Designing a Minibinder for a DUF177 Domain-Containing Protein

We start with an 80-residue minibinder that sets three helices against its target, a DUF177 domain-containing protein from Bacteroidota. All structures and binding effects here are computed rather than observed.

The target: MNVLSKFEIPFKGLSEGTHRYEYEISDSFFDAIDDSYVERGQLTALVTLEKQHNMMQIQFAIHGTLLLTCDRCLDPFEFPVDIQETLIVKVGEQREEESENVLVIANTEYKLILWHHIYEYISLQVPYRKVHPLDERGESTCNVAQLNLLQKLNEEKQADPRWEALKKLKFDDKQ

The starting design: QEYIVREFASEKELLEFLLASGDDEDFRQQRRGILRGRFKRGKGGRVEARFTQEEFDFFSKAYQERERELRELRRARRQQ

Folding the sequences together gives this model.
């Protein structure tokens, strides 16, 4: 139906053993999510399902890039991600998120819907400080005009403790 | 374990709240635990999350500090 519906595995007809699936994750994936925390990216998800009688182990290998807005200069930058996650799916009486990596599904269910797990794994990779990386000389790759403005404000607010967190960012300010 | 319940306007707002605390691996695992075992969807895209008091105090303090930091950056950019 939409982009998100592709991210599912009908499991009831699968033999026991290993099954592999590959999904492309692009801007359209995030656009299909209402009020998405991540807006742009290009990633590949390799999903390995190990099926047993009443249990499935699902391994996610997700790699690619996100396009984030820099908190310092507002220009976009690419942010690489490389994610390895494991989900244990058990069959039980009713659906339950038993723990951070264990899902119980009802015995009446016939497919795994994976897009939300994938979305959360990706979203949790977004860094606290979204800033352009430093170059090989340790200098910021941000817009220089924005860096000069931030430095001027830092000098004006030198007694403000909140400014200390910005000074700890690992980038070279223009001074 | 005693939990307090907090409501957020959306999952995005919950993620913003949880992610303000930094990039430490331990914080990522705590966030995942809240999102998997202590999170419920409500009406109109609203979400509820359950925290221990210690967790909520930690995330709330980090979020308030991050919000102040962002407000200062926004004000600076507009005055340019």
């Amino acid at each position: 139906m939409n982009v998100l519906s592709k991210f599912e595995i009908p499991f009831k007809g699968l033999s026991e053993g290993t099954h592999r699936y590959e999904y492309e994750i692009s801007d359209s994936f995030f656009d299909a999510i209402d009020d998405s925390y991540v807006e742009r990216g290009q990633l590949t998800a390799l999903v390995t399902l190990e099926k047993q009688h009443n249990m499935m182990q699902i391994q996610f290998a997700i790699h690619g890039t996100l396009l984030l807005t820099c908190d310092r200069c507002l220009d976009p930058f690419e942010f690489p991600v490389d994610i390895q996650e494991t989900l244990i799916v058990k069959v039980g009486e009713q659906r339950e998120e038993e723990s951070e990596n264990v899902l119980v599904i009802a015995n009446t269910e016939y497919k795994l819907i994976l897009w939300h797990h994938i979305y959360e794994y990706i979203s949790l990779q977004v860094p606290y400080r979204k800033v352009h990386p430093l170059d090989e000389r340790g200098e910021s790759t941000c817009n220089v005009a924005q860096l000069n403005l931030l430095q001027k404000l830092n000098e004006e607010k030198q007694a403000d403790p909140r400014w200390e967190a910005l000074k700890k960012l690992k980038f070279d300010d223009k001074q | 374990q005693e939990y307090i319940v907090r409501e957020f306007a959306s999952e995005k707002e919950l993620l913003e709240f949880l992610l303000a605390s930094g990039d430490d691996e331990d914080f990522r695992q705590q966030r995942r635990g809240i999102l998997r075992g202590r999170f419920k969807r409500g009406k109109g895209g609203r979400v509820e999350a359950r925290f221990t008091q210690e967790e909520f105090d930690f995330f709330s303090k980090a979020y308030q500090e991050r919000e102040r930091e962002l407000r200062e950056l926004r004000r600076a950019r507009r005055q340019q």

Residues belong to the binder unless marked as the target's. On helix 1, Lys12, Leu15, Glu16 and Leu19 gather around target Tyr37. On helix 2, Arg31, Arg32 and Leu35 cover target Leu124, while Arg32 and Arg36 form salt bridges with target Glu85 and Glu120, respectively. Helix 3 lies along target Asp71.

Q: Trial 1 makes Glu69 to Ser and Glu72 to Asp in helix 3. Glu69 grazes target Tyr128, and Glu72 has no steady partner. How should this variant rank against the start?

A: Below it in predicted binding. Neither new residue holds a contact, and Arg66 loses its hydrogen bond to the backbone of target Tyr128, which may be the cost. The start remains the current lead.

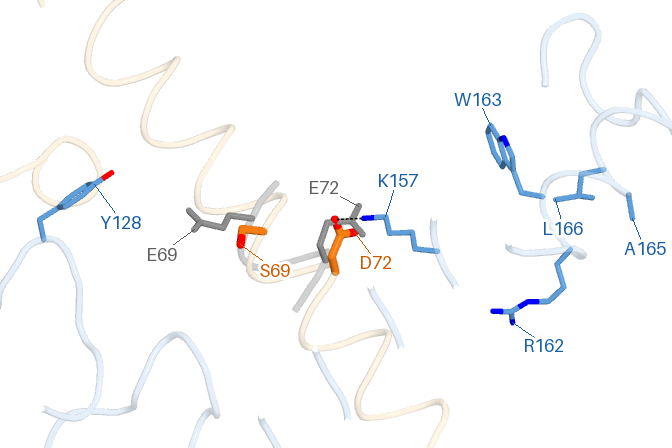
Glu69 to Ser and Glu72 to Asp near target Tyr128, with old side chains gray, new ones orange and target residues blue. Here and below, any dashes link polar atoms that lie close in one sampled model; the description keeps to bonds found in a majority of the models.

Q: Trial 2 pairs Glu69 to Met with Ala76 to Tyr, at a helix 3 site lacking steady contacts. Is it better, worse or the same?

A: Much worse, by prediction. No reliable bound arrangement emerges, so contacts cannot tell us why.

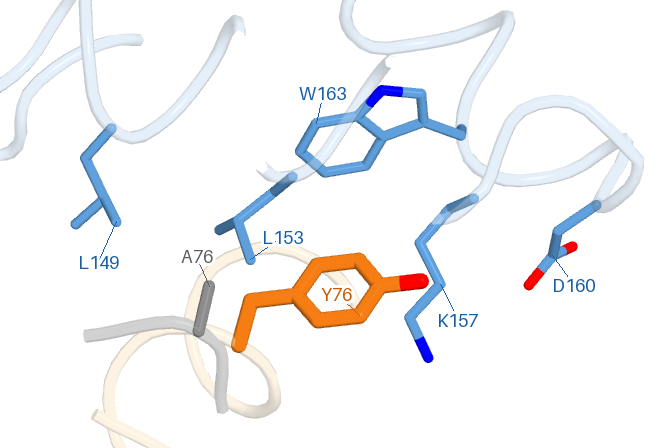
Ala76 to Tyr, with target Leu149, Leu153 and Trp163.

Q: Trial 3 makes Leu35 to Lys and Arg75 to Lys. Leu35 rests on target Leu124, while Arg75, in helix 3, has no lasting contact. What's the binding verdict?

A: Unfavorable: far weaker predicted binding, with no dependable placement. A charge against a hydrophobic leucine is a plausible cause, though the mutations are not tested apart.

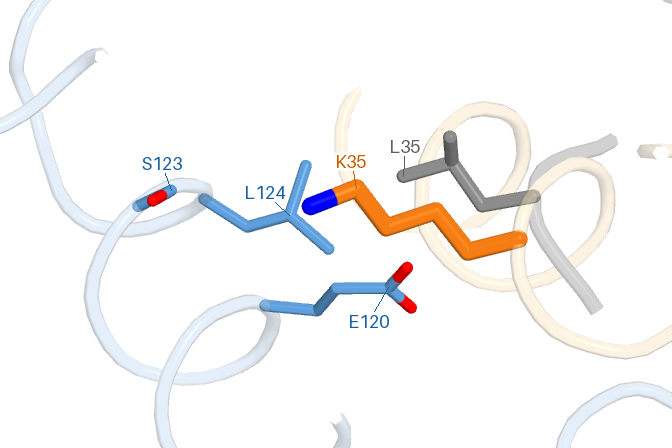
Leu35 to Lys, overlaid on the earlier pose, with target Glu120, Ser123 and Leu124.

Q: Trial 4 makes Gly22 to Pro in a loop and Gly37 to Leu in helix 2. The glycines brush target Tyr128 and Glu97, respectively. True or false: binding stays about equal?

A: False; it is predicted to be far better. Pro22 settles against target Tyr128, and Leu37 against target Glu97 and Ser99. Added contact surface and a stiffer backbone may both help. The pair is carried forward in the current lead.

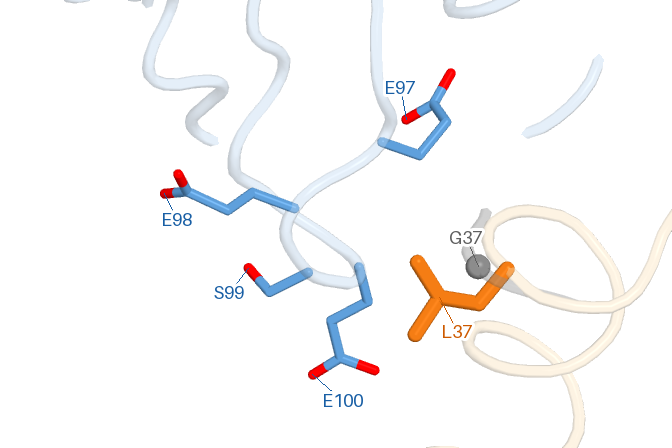
Gly37 to Leu beside target Glu97, Glu98, Ser99 and Glu100.

Q: Trial 5 makes Glu16 to Met and Asp23 to Asn. Glu16 lies on target Tyr37, and the loop residue Asp23 has no steady contact in the current lead. Would we regret ordering it?

A: No, predicted binding improves. Met16 stays on target Tyr37, Asn23 hydrogen-bonds to the backbone of target Leu124, and Arg28 and Arg31 close against that leucine. Methionine probably suits an aromatic ring, and asparagine can donate a hydrogen bond where aspartate cannot. Both mutations join the current lead.

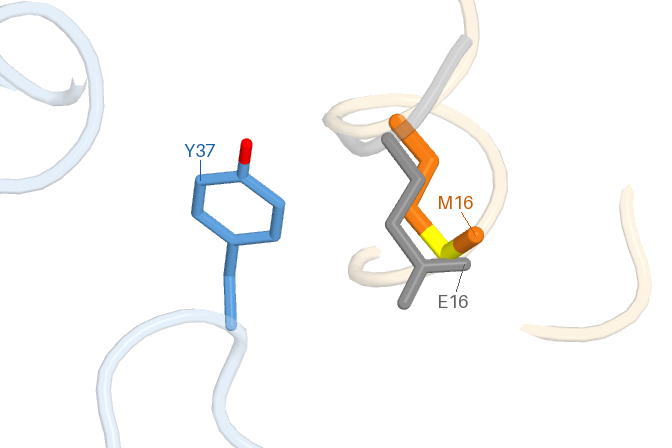
Glu16 to Met beside target Tyr37.

Q: Trial 6 makes Met16 to Tyr, facing target Tyr37, and Ala20 to Asp, at a loop site skimming target Tyr128. Would it bind any differently?

A: Yes, far more weakly in the prediction. Both positions keep their contacts, but Leu19, Asn23 and Arg28 let go of target Leu124. The added bulk or charge may disturb that cluster.

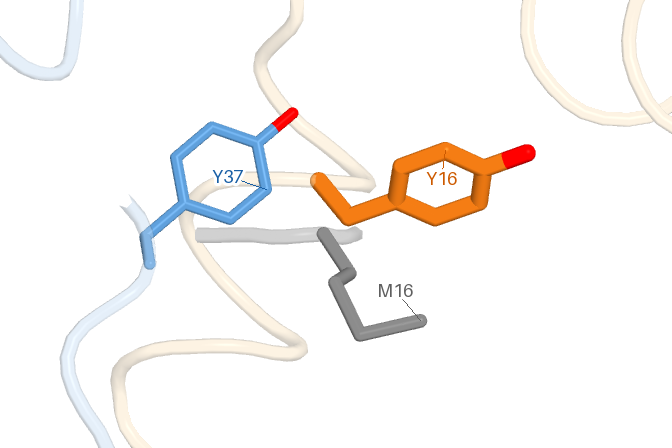
Met16 to Tyr beside target Tyr37.

Q: Trial 7 makes Leu19 to Phe and Arg28 to Lys. Leu19 spans target Tyr37 and Leu124, and Arg28, in helix 2, leans on target Leu124 and Gln125. Where does it rank?

A: Far below the current lead in predicted binding, with no trustworthy pose. The ring may crowd the site, or lysine may fail to replace arginine's broad, flat tip.

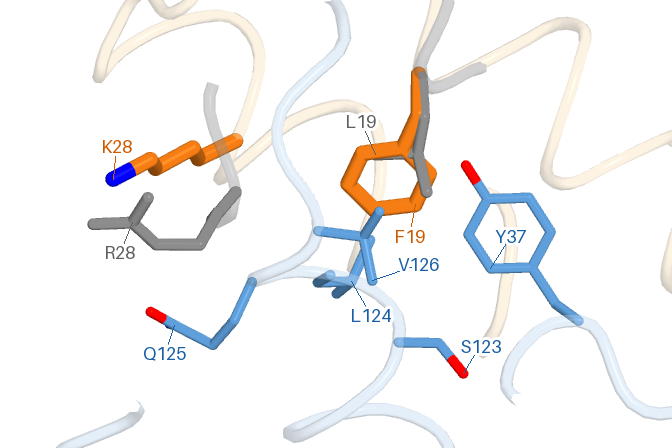
Leu19 to Phe and Arg28 to Lys, overlaid on the earlier pose, with target Tyr37, Leu124 and Gln125.

Q: Trial 8 combines Leu19 to Tyr with Arg77 to Glu. Arg77, in helix 3, touches target Leu74 and hydrogen-bonds to the backbone of target Asp71 and Arg72. Better, worse or the same?

A: Much worse, as computed, and again the placement is uncertain. Both aromatic substitutions fit the idea of limited room at position 19, but glutamate also cannot donate arginine's hydrogen bonds.

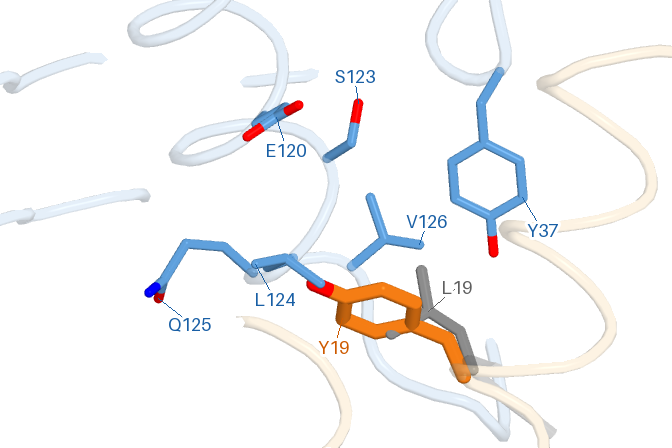
Leu19 to Tyr, overlaid on the earlier pose, with target Tyr37 and Leu124.

Q: Trial 9 makes Ser10 to Thr and Glu69 to Arg. Ser10, just before helix 1, hydrogen-bonds to target Asp35. In the current lead, Glu69 forms a salt bridge with target Arg129. What's the verdict?

A: Unfavorable: weaker predicted binding. The binder shifts and Thr10 keeps the hydrogen bond, but Arg69 sits near target Arg129 and Lys157. Repulsion has probably replaced attraction.

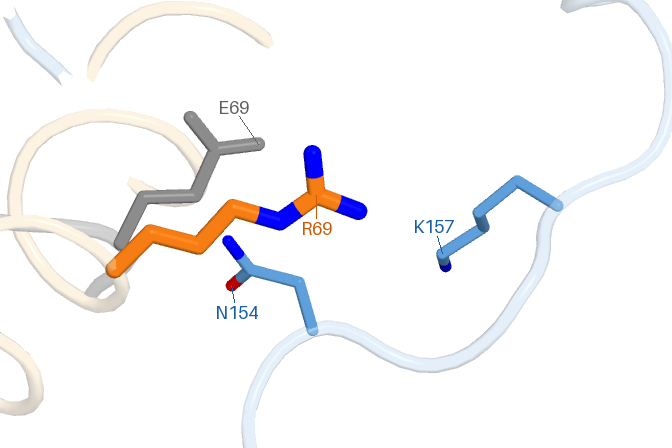
Glu69 to Arg, with the old binder overlaid on the new pose, near target Asn154 and Lys157.

Q: Trial 10 makes Pro22 to Gln and Arg32 to Leu. Pro22 rests on target Tyr128, while Arg32 pairs with target Glu85 and lies against target Glu100, Tyr121 and Leu124. True or false: this binds about as well as the current lead?

A: False; modelled binding is far worse. Gln22 only grazes the tyrosine, and Leu32 keeps the packing without the salt bridge. Asn23 and Gln29 also lose hydrogen bonds. Any of these losses could contribute.

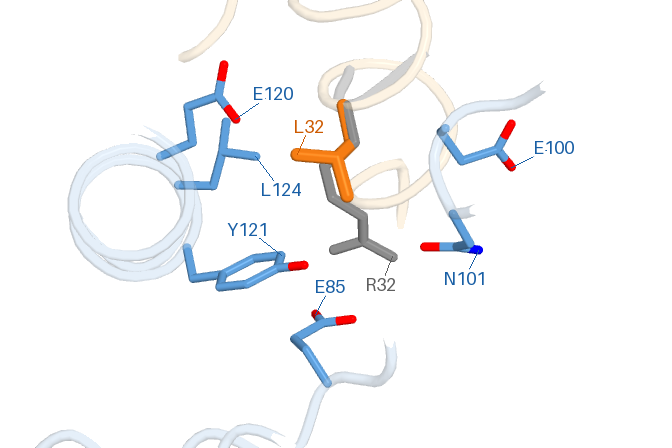
Arg32 to Leu among target Glu85, Glu100, Tyr121 and Leu124.

Q: Trial 11 makes Lys12 to Phe and Glu25 to Asp. Lys12 lies against target Asp35 and Tyr37, and Glu25, in helix 2, sits near the like-charged target Glu85. Would we regret this order?

A: Probably; predicted binding gets worse. The pose moves, Phe12 adds target Ser36 to its contacts, and Asp25 has no steady partner. Arg36 slips off target Glu97, but the contacts do not clearly explain the decline.

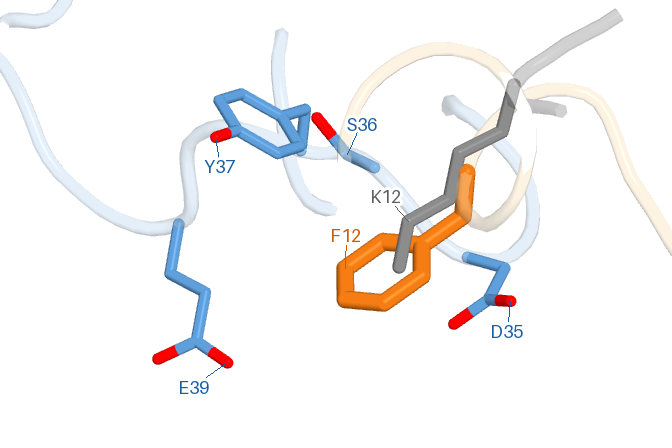
Lys12 to Phe beside target Asp35, Ser36, Tyr37 and Glu39.

Q: Trial 12 makes Lys12 to Met, at that same site, and Leu35 to Phe, where the leucine now touches target Glu120 and Leu124. Would binding differ from the current lead's?

A: Yes, it is expected to be far weaker, with no convincing pose. Position 12 may prefer a positive charge near target Asp35, or phenylalanine may be too bulky at position 35.

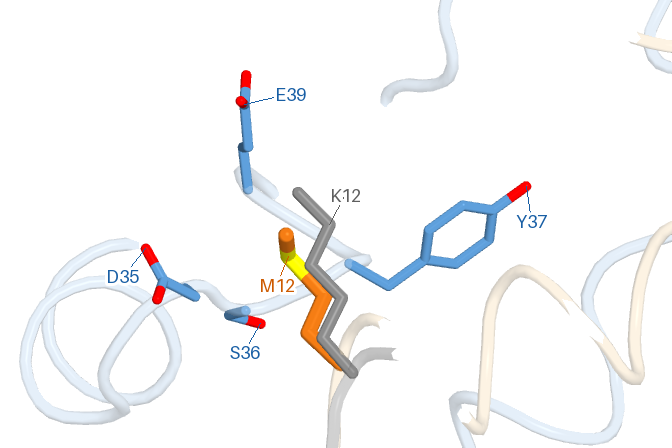
Lys12 to Met beside target Asp35, Ser36, Tyr37 and Glu39.

Q: Trial 13 makes Arg41 to Leu and Leu70 to Met. Arg41, on strand 2, brushes target His116, and Leu70, in helix 3, meets target Asp71. How should we rank it?

A: Below the current lead, by prediction. Met70 keeps its contact, and Leu41 holds none. The binder shifts, and Arg36, Arg66 and Arg77 give up interactions, which may account for the drop.

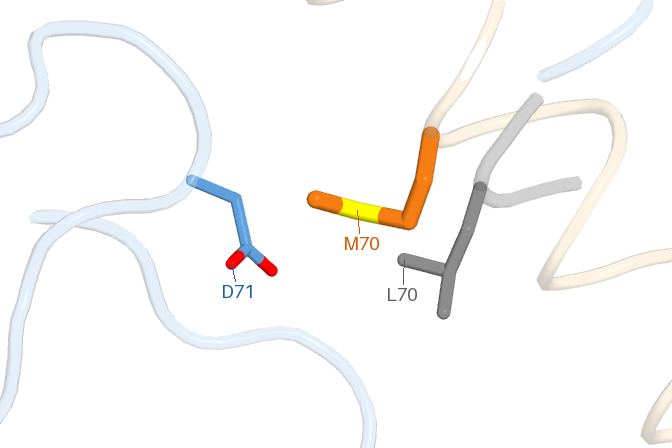
Leu70 to Met beside target Asp71.

Q: Trial 14 makes Glu11 to His in helix 1 and Gly33 to His in helix 2. Glu11 hydrogen-bonds to target His116 near the like-charged target Glu120, and Gly33 skims target Glu100. Better, worse or the same?

A: About the same in predicted binding, so the current lead stands. In a shifted pose, His11 makes only glancing contacts, while His33 hydrogen-bonds to target Glu100. Gains and losses may cancel.

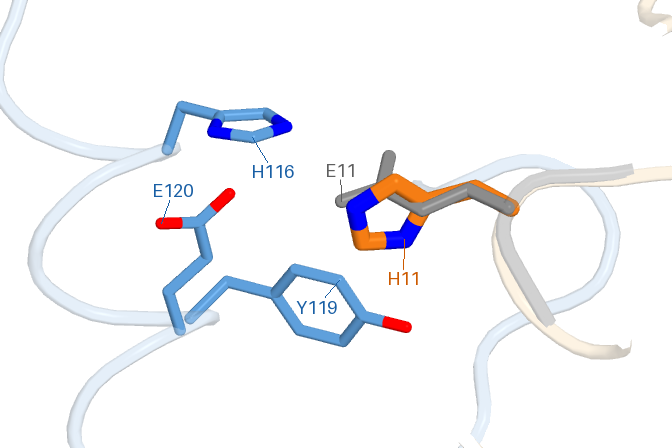
Glu11 to His, with the old binder overlaid on the new pose, near target His116, Tyr119 and Glu120.

Q: Trial 15 makes Asn23 to Leu and Glu69 to Asp. Asn23 bonds to the backbone of target Leu124, and Glu69 pairs with target Arg129. What's the verdict?

A: Unfavorable: much weaker computed binding. Asp69 keeps the salt bridge, but leucine's side chain cannot form the hydrogen bond. That suggests position 23 matters, although the shorter acid may contribute.

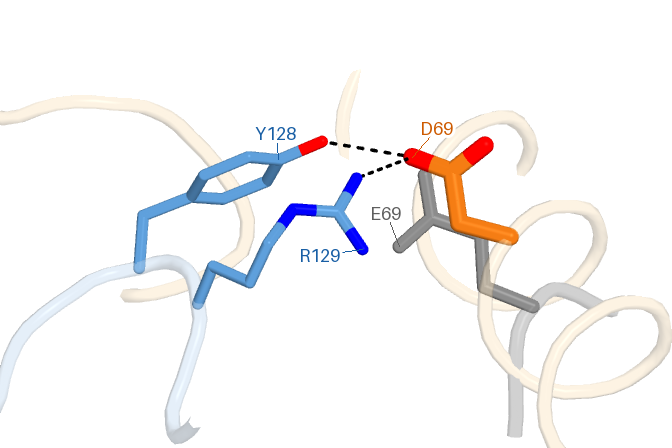
Glu69 to Asp beside target Tyr128 and Arg129.

The best design is therefore that of trial 5, carrying Glu16 to Met, Gly22 to Pro, Asp23 to Asn and Gly37 to Leu. It is predicted to bind far better than the start, with a confidently modelled interface.

Its sequence: QEYIVREFASEKELLMFLLASPNDEDFRQQRRGILRLRFKRGKGGRVEARFTQEEFDFFSKAYQERERELRELRRARRQQ

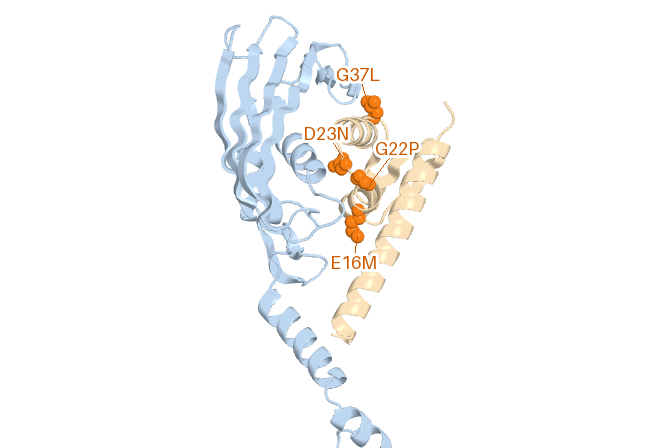
The final complex, with the target pale blue, the binder pale orange and side chains changed from the start as orange spheres.

So what does this target want? The predictions favor nonpolar, nonaromatic side chains around target Tyr37 and Leu124, supplied by Leu15, Met16, Leu19 and Leu35. They also favor proline at position 22 against target Tyr128, a hydrogen-bond donor at 23 and leucine at 37. Arg32, Arg36 and Arg66 complement the target's acidic residues, Arg77 reaches its backbone, and Glu69 meets target Arg129.

The predictions argue against aromatic rings at binder positions 16, 19 and 35, a charge at 35, removing the positive charge at 12 or 32, and reversing the charge at 69 or 77. Because the mutations all come in pairs, each single-position preference remains an inference.